Biochemist: The target is a Desulfovibrionaceae protein labelled only NA: MEISGQLEIGYQDDQGCFHKTFTMRLATLEDIEKAIEAAGIGASTARIRRYEWARTLTQLGSFKDEAITPEMLATLASTEFGILEDAQETLRGKLKAVSNASKNTEC

Our starting binder is a nanobody, numbered sequentially along its chain: QLQLVESGGGLVQAGGSLRLSCTASGSSMFIGWFRQGPGKEREFVAVIFVASGKIYYVDSVKGRFTISRDNAKNTLYLQMNSLKSEDTAVYYCAALSWSGYRYSAYWGKGTRVTVSS

Predicted complex (target, then binder):
Amino acid sequence: MEISGQLEIGYQDDQGCFHKTFTMRLATLEDIEKAIEAAGIGASTARIRRYEWARTLTQLGSFKDEAITPEMLATLASTEFGILEDAQETLRGKLKAVSNASKNTEC
Amino acid sequence: QLQLVESGGGLVQAGGSLRLSCTASGSSMFIGWFRQGPGKEREFVAVIFVASGKIYYVDSVKGRFTISRDNAKNTLYLQMNSLKSEDTAVYYCAALSWSGYRYSAYWGKGTRVTVSS
């Protein structure tokens, strides 16, 4: 399951175009471990979160999957952090609701 | 609130050994040791990712230091062999937890290690 959203300012590419639309999936425990490893042991929580989002953003404008890098996300305006956090929290709520609605298939 | 309590620091001669302990009051995603030498930035020394069991060392301690855990006692150890004067530092136990999808960092008070020549 993914969620779509829109950044306020967006990512400005080398041609000067702004990329505002995004899709995001929920991070797995492996995504979080890989993000901590890639961010560097002892990195700030903000840096770790940026590396996590580089793994979980499946689309940013015309960029897809691994074309979305932590370095690209580092250039976003600081106000975008809250937008990405809110999208992630909304996605978690949606998936929790789906899981609860499926309780008859629970083992 | 995760609590971390270090012990085992002290004065030791170069070439000697020392074992640090850290007792944690709860679980975390990773736990490990960081150090801060005189006039230096804090650097990681050794960490364990709890779920995967992956272990990382800073290059300067590889082959000399060993990190381990006793899960029953919720205790982390750092065995420090072949100590050098450049290992002189305050050693901190540190943990990162992830709950409610917030990252939270926890630090002990530190234990001083002095390696004399």

Structural biologist: Every structure and binding effect we discuss is computed, not measured.

Biochemist: Is the binder mutation Y56A an upgrade?

Structural biologist: No, a predicted downgrade. Y56 lies against target E37 and hydrogen-bonds to it. Alanine is probably too short for either contact, though the variant has no reliable pose to confirm that. The start remains our working design.

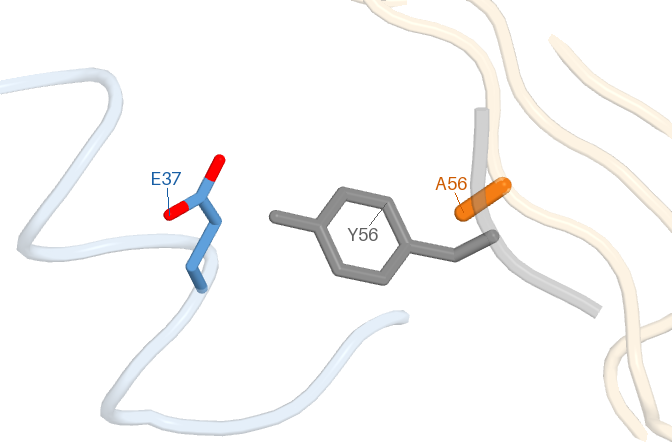
Y56A beside target E37, with the old side chain gray, the new one orange and the target blue. Dashes in these pictures mark polar contacts in a single prediction; the text goes by what most predictions agree on, which may be fewer bonds.

Biochemist: What happens to binding if we go with L96N and Y101H?

Structural biologist: It is predicted to get much weaker, so we keep neither. L96 covers target I36, while Y101 touches target Q88 and makes a backbone hydrogen bond to target R49. Polar asparagine may suit the greasy I36 poorly, but the variant cannot be placed confidently, and either mutation could be responsible.

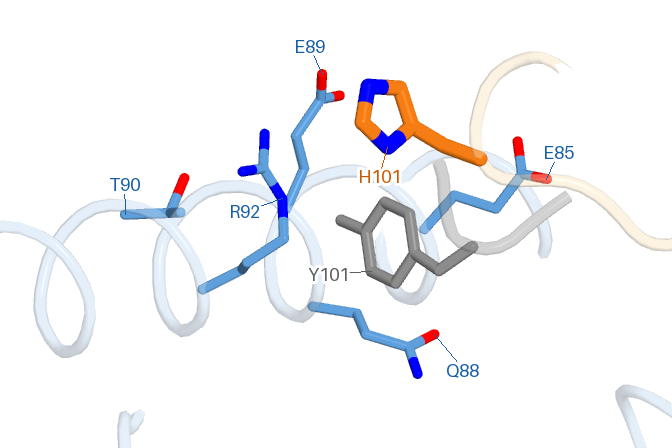
Y101H laid onto the earlier design's pose, near target E85, Q88, E89 and R92.

Biochemist: Gain, loss or no change from L96D with W98F?

Structural biologist: A large predicted loss, so both are dropped. L96 and W98 rest on target I36 and I32, respectively. The new pose is uncertain, but I suspect the aspartate, because burying a charge against a hydrophobic surface is costly.

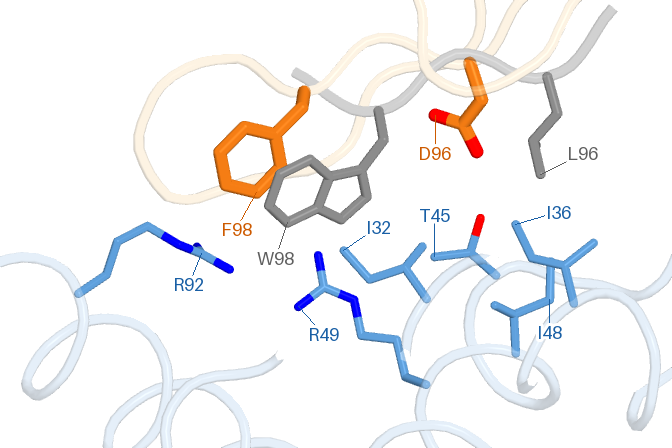
W98F and L96D with target I32, I36, T45, I48 and R49.

Biochemist: V47M with W98F would impair recognition of the target. True?

Structural biologist: Not true; predicted recognition stays steady. M47 still meets target I41 and F98 still meets target I32, although binder F49 loses touch with I41. We adopt neither, but tolerance of F98 here points to L96D as the previous round's problem.

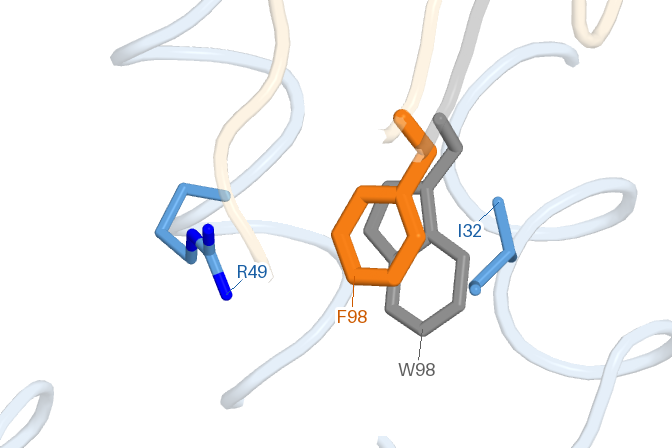
W98F beside target I32 and R49.

Biochemist: Is F30M with Y101G an upgrade?

Structural biologist: Yes, a predicted upgrade, and both enter the working design. F30 leans on target I36, whereas M30 only grazes I36 and I41. G101 gives up target Q88 but keeps the backbone hydrogen bond to target R49, which needs no binder side chain. These contacts don't explain the gain, and neither mutation can take sole credit.

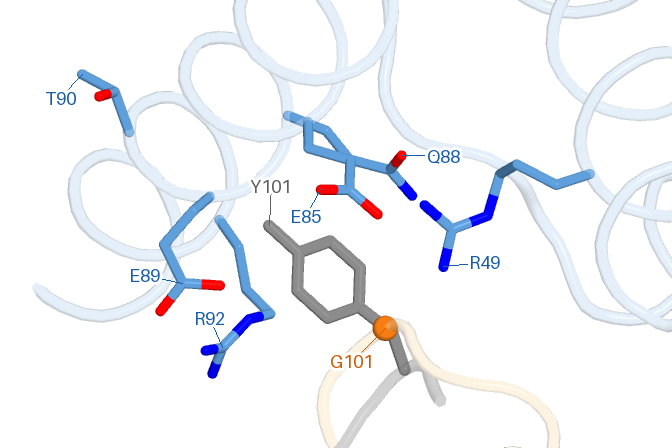
Y101G near target R49, E85, Q88 and R92.

Biochemist: What happens to binding with A105Y?

Structural biologist: It improves greatly in the prediction. Alanine has no stable partner, but tyrosine reaches target G42 in a loop and T45 in the adjoining helix, and hydrogen-bonds to the backbone of target A43. Binder M29 also shifts from target I36 to L29. The ring and hydroxyl seem to supply an extra anchor, and we carry Y105 forward.

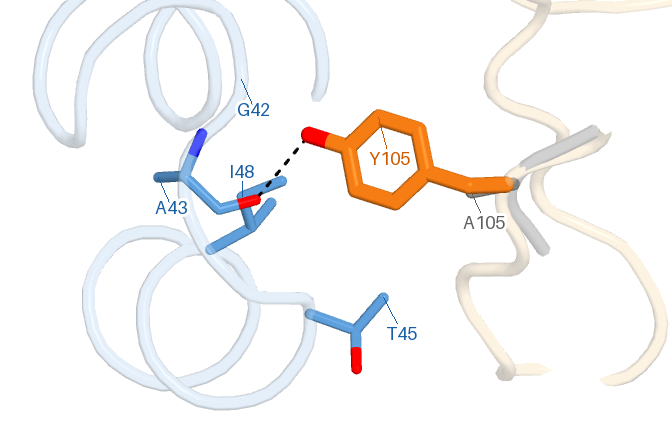
A105Y with target G42, A43, T45 and I48.

Biochemist: Gain, loss or no change from L96D plus Y105N?

Structural biologist: A heavy computed loss, so both are discarded. No dependable pose emerges. Plausibly, aspartate spoils the hydrophobic contact with target I36, while asparagine cannot span target G42, A43 and T45 as tyrosine does.

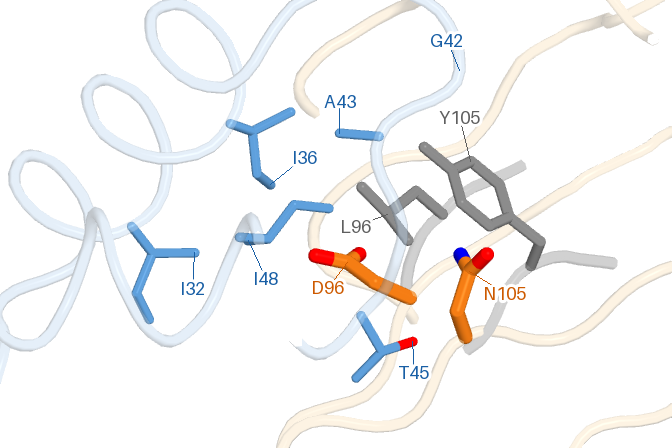
Y105N and L96D near target I36, G42, A43 and T45.

Biochemist: Y56R with G100Y would impair recognition. True?

Structural biologist: Not true; modelled recognition holds level. R56 replaces the hydrogen bond to target E37 with a salt bridge and touches target I41, which binder F49 releases. G100 only brushes target E89, whereas Y100 rests against target R92. The new contacts bring no evident net benefit, so the working design stands.

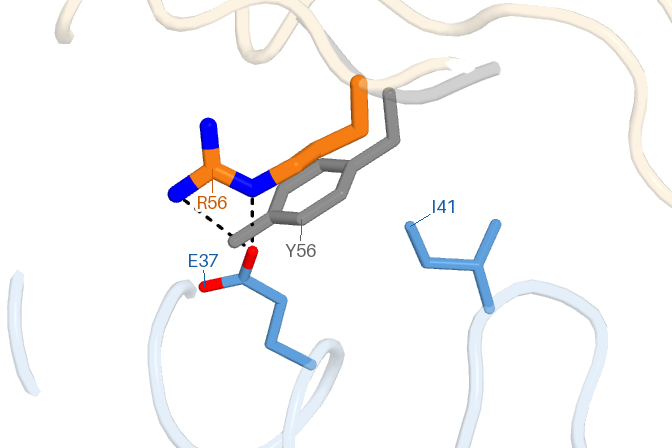
Y56R beside target E37 and I41.

Biochemist: Is Y103K an upgrade?

Structural biologist: No, a steep predicted downgrade. Y103 nestles among target I32, T45, I48, R49 and E52, all on helices, and hydrogen-bonds to E52. Lysine offers only a salt bridge to E52. Target R49 also loses its bond to binder G101 and ends up near the like-charged binder R102. One charge pair apparently cannot replace the ring's packing, so Y103 stays.

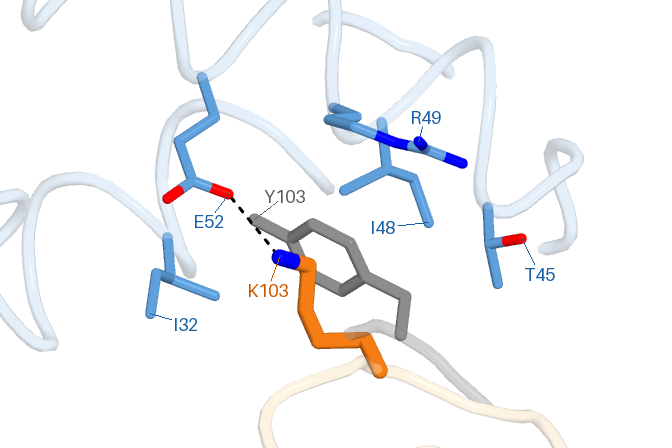
Y103K among target I32, T45, I48, R49 and E52.

Biochemist: What happens if we go with Y56F?

Structural biologist: Nothing really; predicted binding is roughly unchanged. Phenylalanine loses the hydrogen bond but still lies against target E37. Taken with alanine and arginine, this suggests that bulk matters more here than the hydroxyl. We retain Y56.

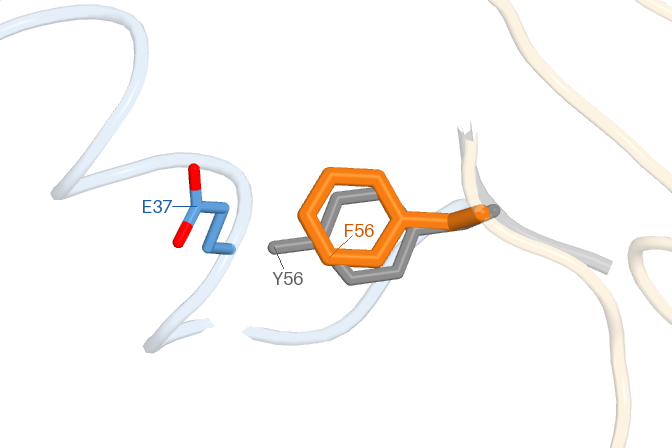
Y56F beside target E37.

Biochemist: Gain, loss or no change from F49R?

Structural biologist: A large predicted loss. Binder F49 spreads across target E33, I36, E37 and I41. Arginine might seem suited to the glutamates, but it probably covers the isoleucines and the glutamates' carbon stems less well than a ring. Its pose is too uncertain to tell, and we keep F49.

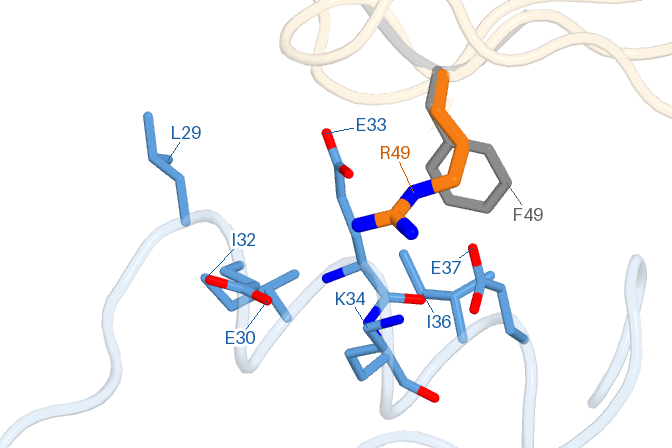
F49R laid onto the earlier design's pose, near target E33, K34, I36 and E37.

Biochemist: W98S would impair recognition. True?

Structural biologist: Not true; recognition is expected to stay about the same. Serine loses tryptophan's contact with target I32 and finds no lasting replacement, and binder M29 leaves target L29. The big ring looks dispensable, though the working design doesn't change.

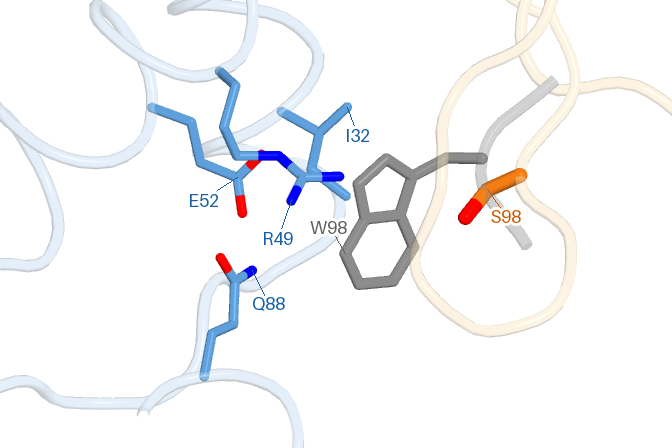
W98S near target I32, R49, E52 and Q88.

Biochemist: Is W98V with Y103D an upgrade?

Structural biologist: No, a severe predicted downgrade, and we take neither. V98 maintains the contact with target I32. D103 forms a salt bridge with target R49, but retains packing only against target T45 and sits near the likewise negative E52. Since position 98 tolerates even serine, losing Y103 is the likelier cause.

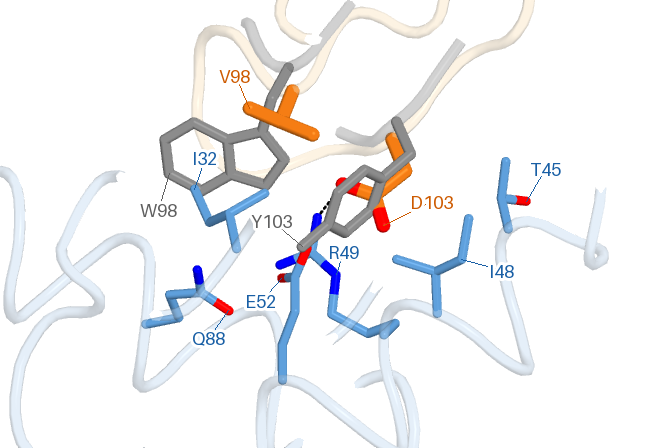
Y103D and W98V with target I32, T45, I48, R49 and E52.

Biochemist: What happens to binding with K54R and Y105V?

Structural biologist: It gets far weaker in the prediction, so both are left behind. R54 preserves the salt bridge to target E37 and avoids lysine's closeness to target K34. V105 merely skims target T45, losing target G42 and the hydrogen bond to A43. That lost anchor probably explains the drop, though this round doesn't isolate it.

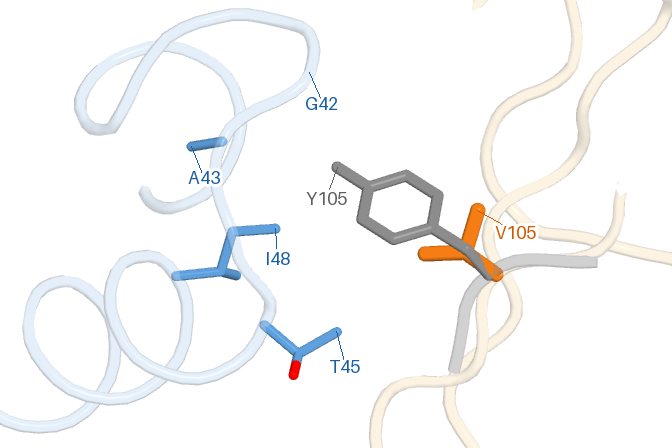
Y105V with target G42, A43, T45 and I48.

Biochemist: Gain, loss or no change from M29I with F49V?

Structural biologist: A predicted loss, so the working design stands. Binder position 29 trades target L29 and I32 for I36. V49 still touches target E33 but no longer reaches I36, E37 or I41, and binder S52 loses its hydrogen bond to E33. Valine seems too small to replace the ring, although M29I may contribute.

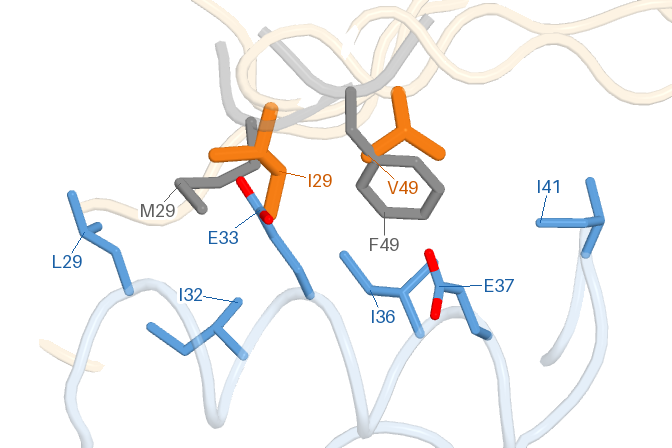
F49V and M29I near target L29, I32, E33, I36, E37 and I41.

Biochemist: M29V with W98L would impair recognition. True?

Structural biologist: Not true; recognition is predicted to improve, and we keep both. V29 and L98 each touch target I32, as their predecessors do, while the contact with target L29 disappears. Compact hydrophobic side chains may fit around I32 more comfortably, but the contacts don't establish why, or which mutation helps.

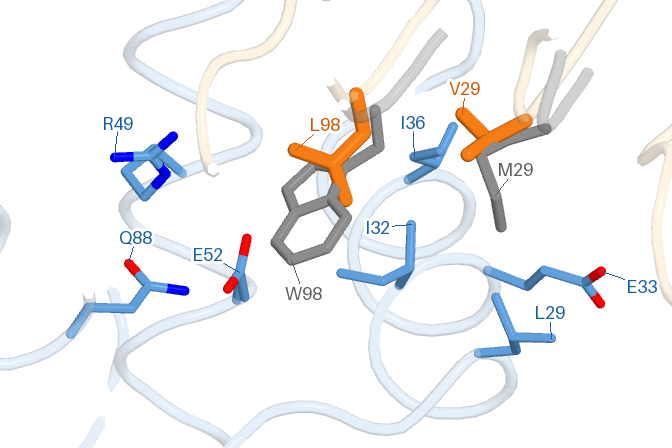
M29V and W98L near target L29, I32, I36 and R49.

Biochemist: Which design comes out best overall?

Structural biologist: The one carrying M29V, F30M, W98L, Y101G and A105Y. Its interface is confidently modelled, and its predicted binding is far better than the starting design's: QLQLVESGGGLVQAGGSLRLSCTASGSSVMIGWFRQGPGKEREFVAVIFVASGKIYYVDSVKGRFTISRDNAKNTLYLQMNSLKSEDTAVYYCAALSLSGGRYSYYWGKGTRVTVSS

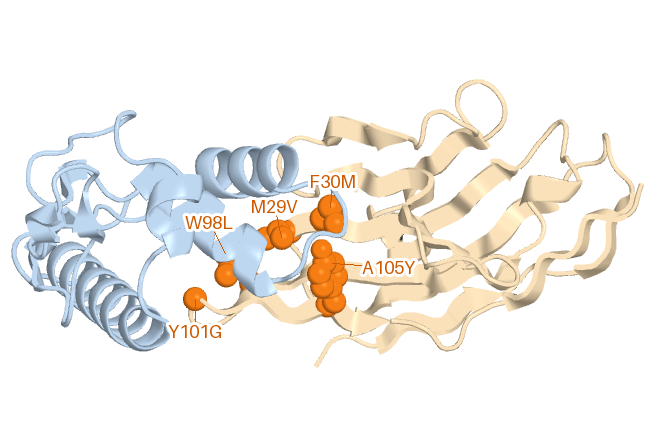
The whole final complex, with the target pale blue, the binder pale orange and side chains that differ from the start as orange spheres.

Biochemist: So what does this target want from a binder?

Structural biologist: The predictions favor three aromatic anchors: F49 across target E33, I36, E37 and I41; Y103 among the target's helices, hydrogen-bonded to E52; and Y105 against the target's G42 and A43 loop. Around them, they favor leucine at binder position 96, facing target I36, and a sizeable side chain at 56, facing target E37.

Binder position 98 is forgiving. The best design pairs leucine there with valine at 29, and methionine at 30 with glycine at 101, though those gains are seen only as pairs.

Avoid shrinking the anchors or putting charge at binder positions 49, 96 and 103. At 103, even a new salt bridge is not predicted to make up for lost packing.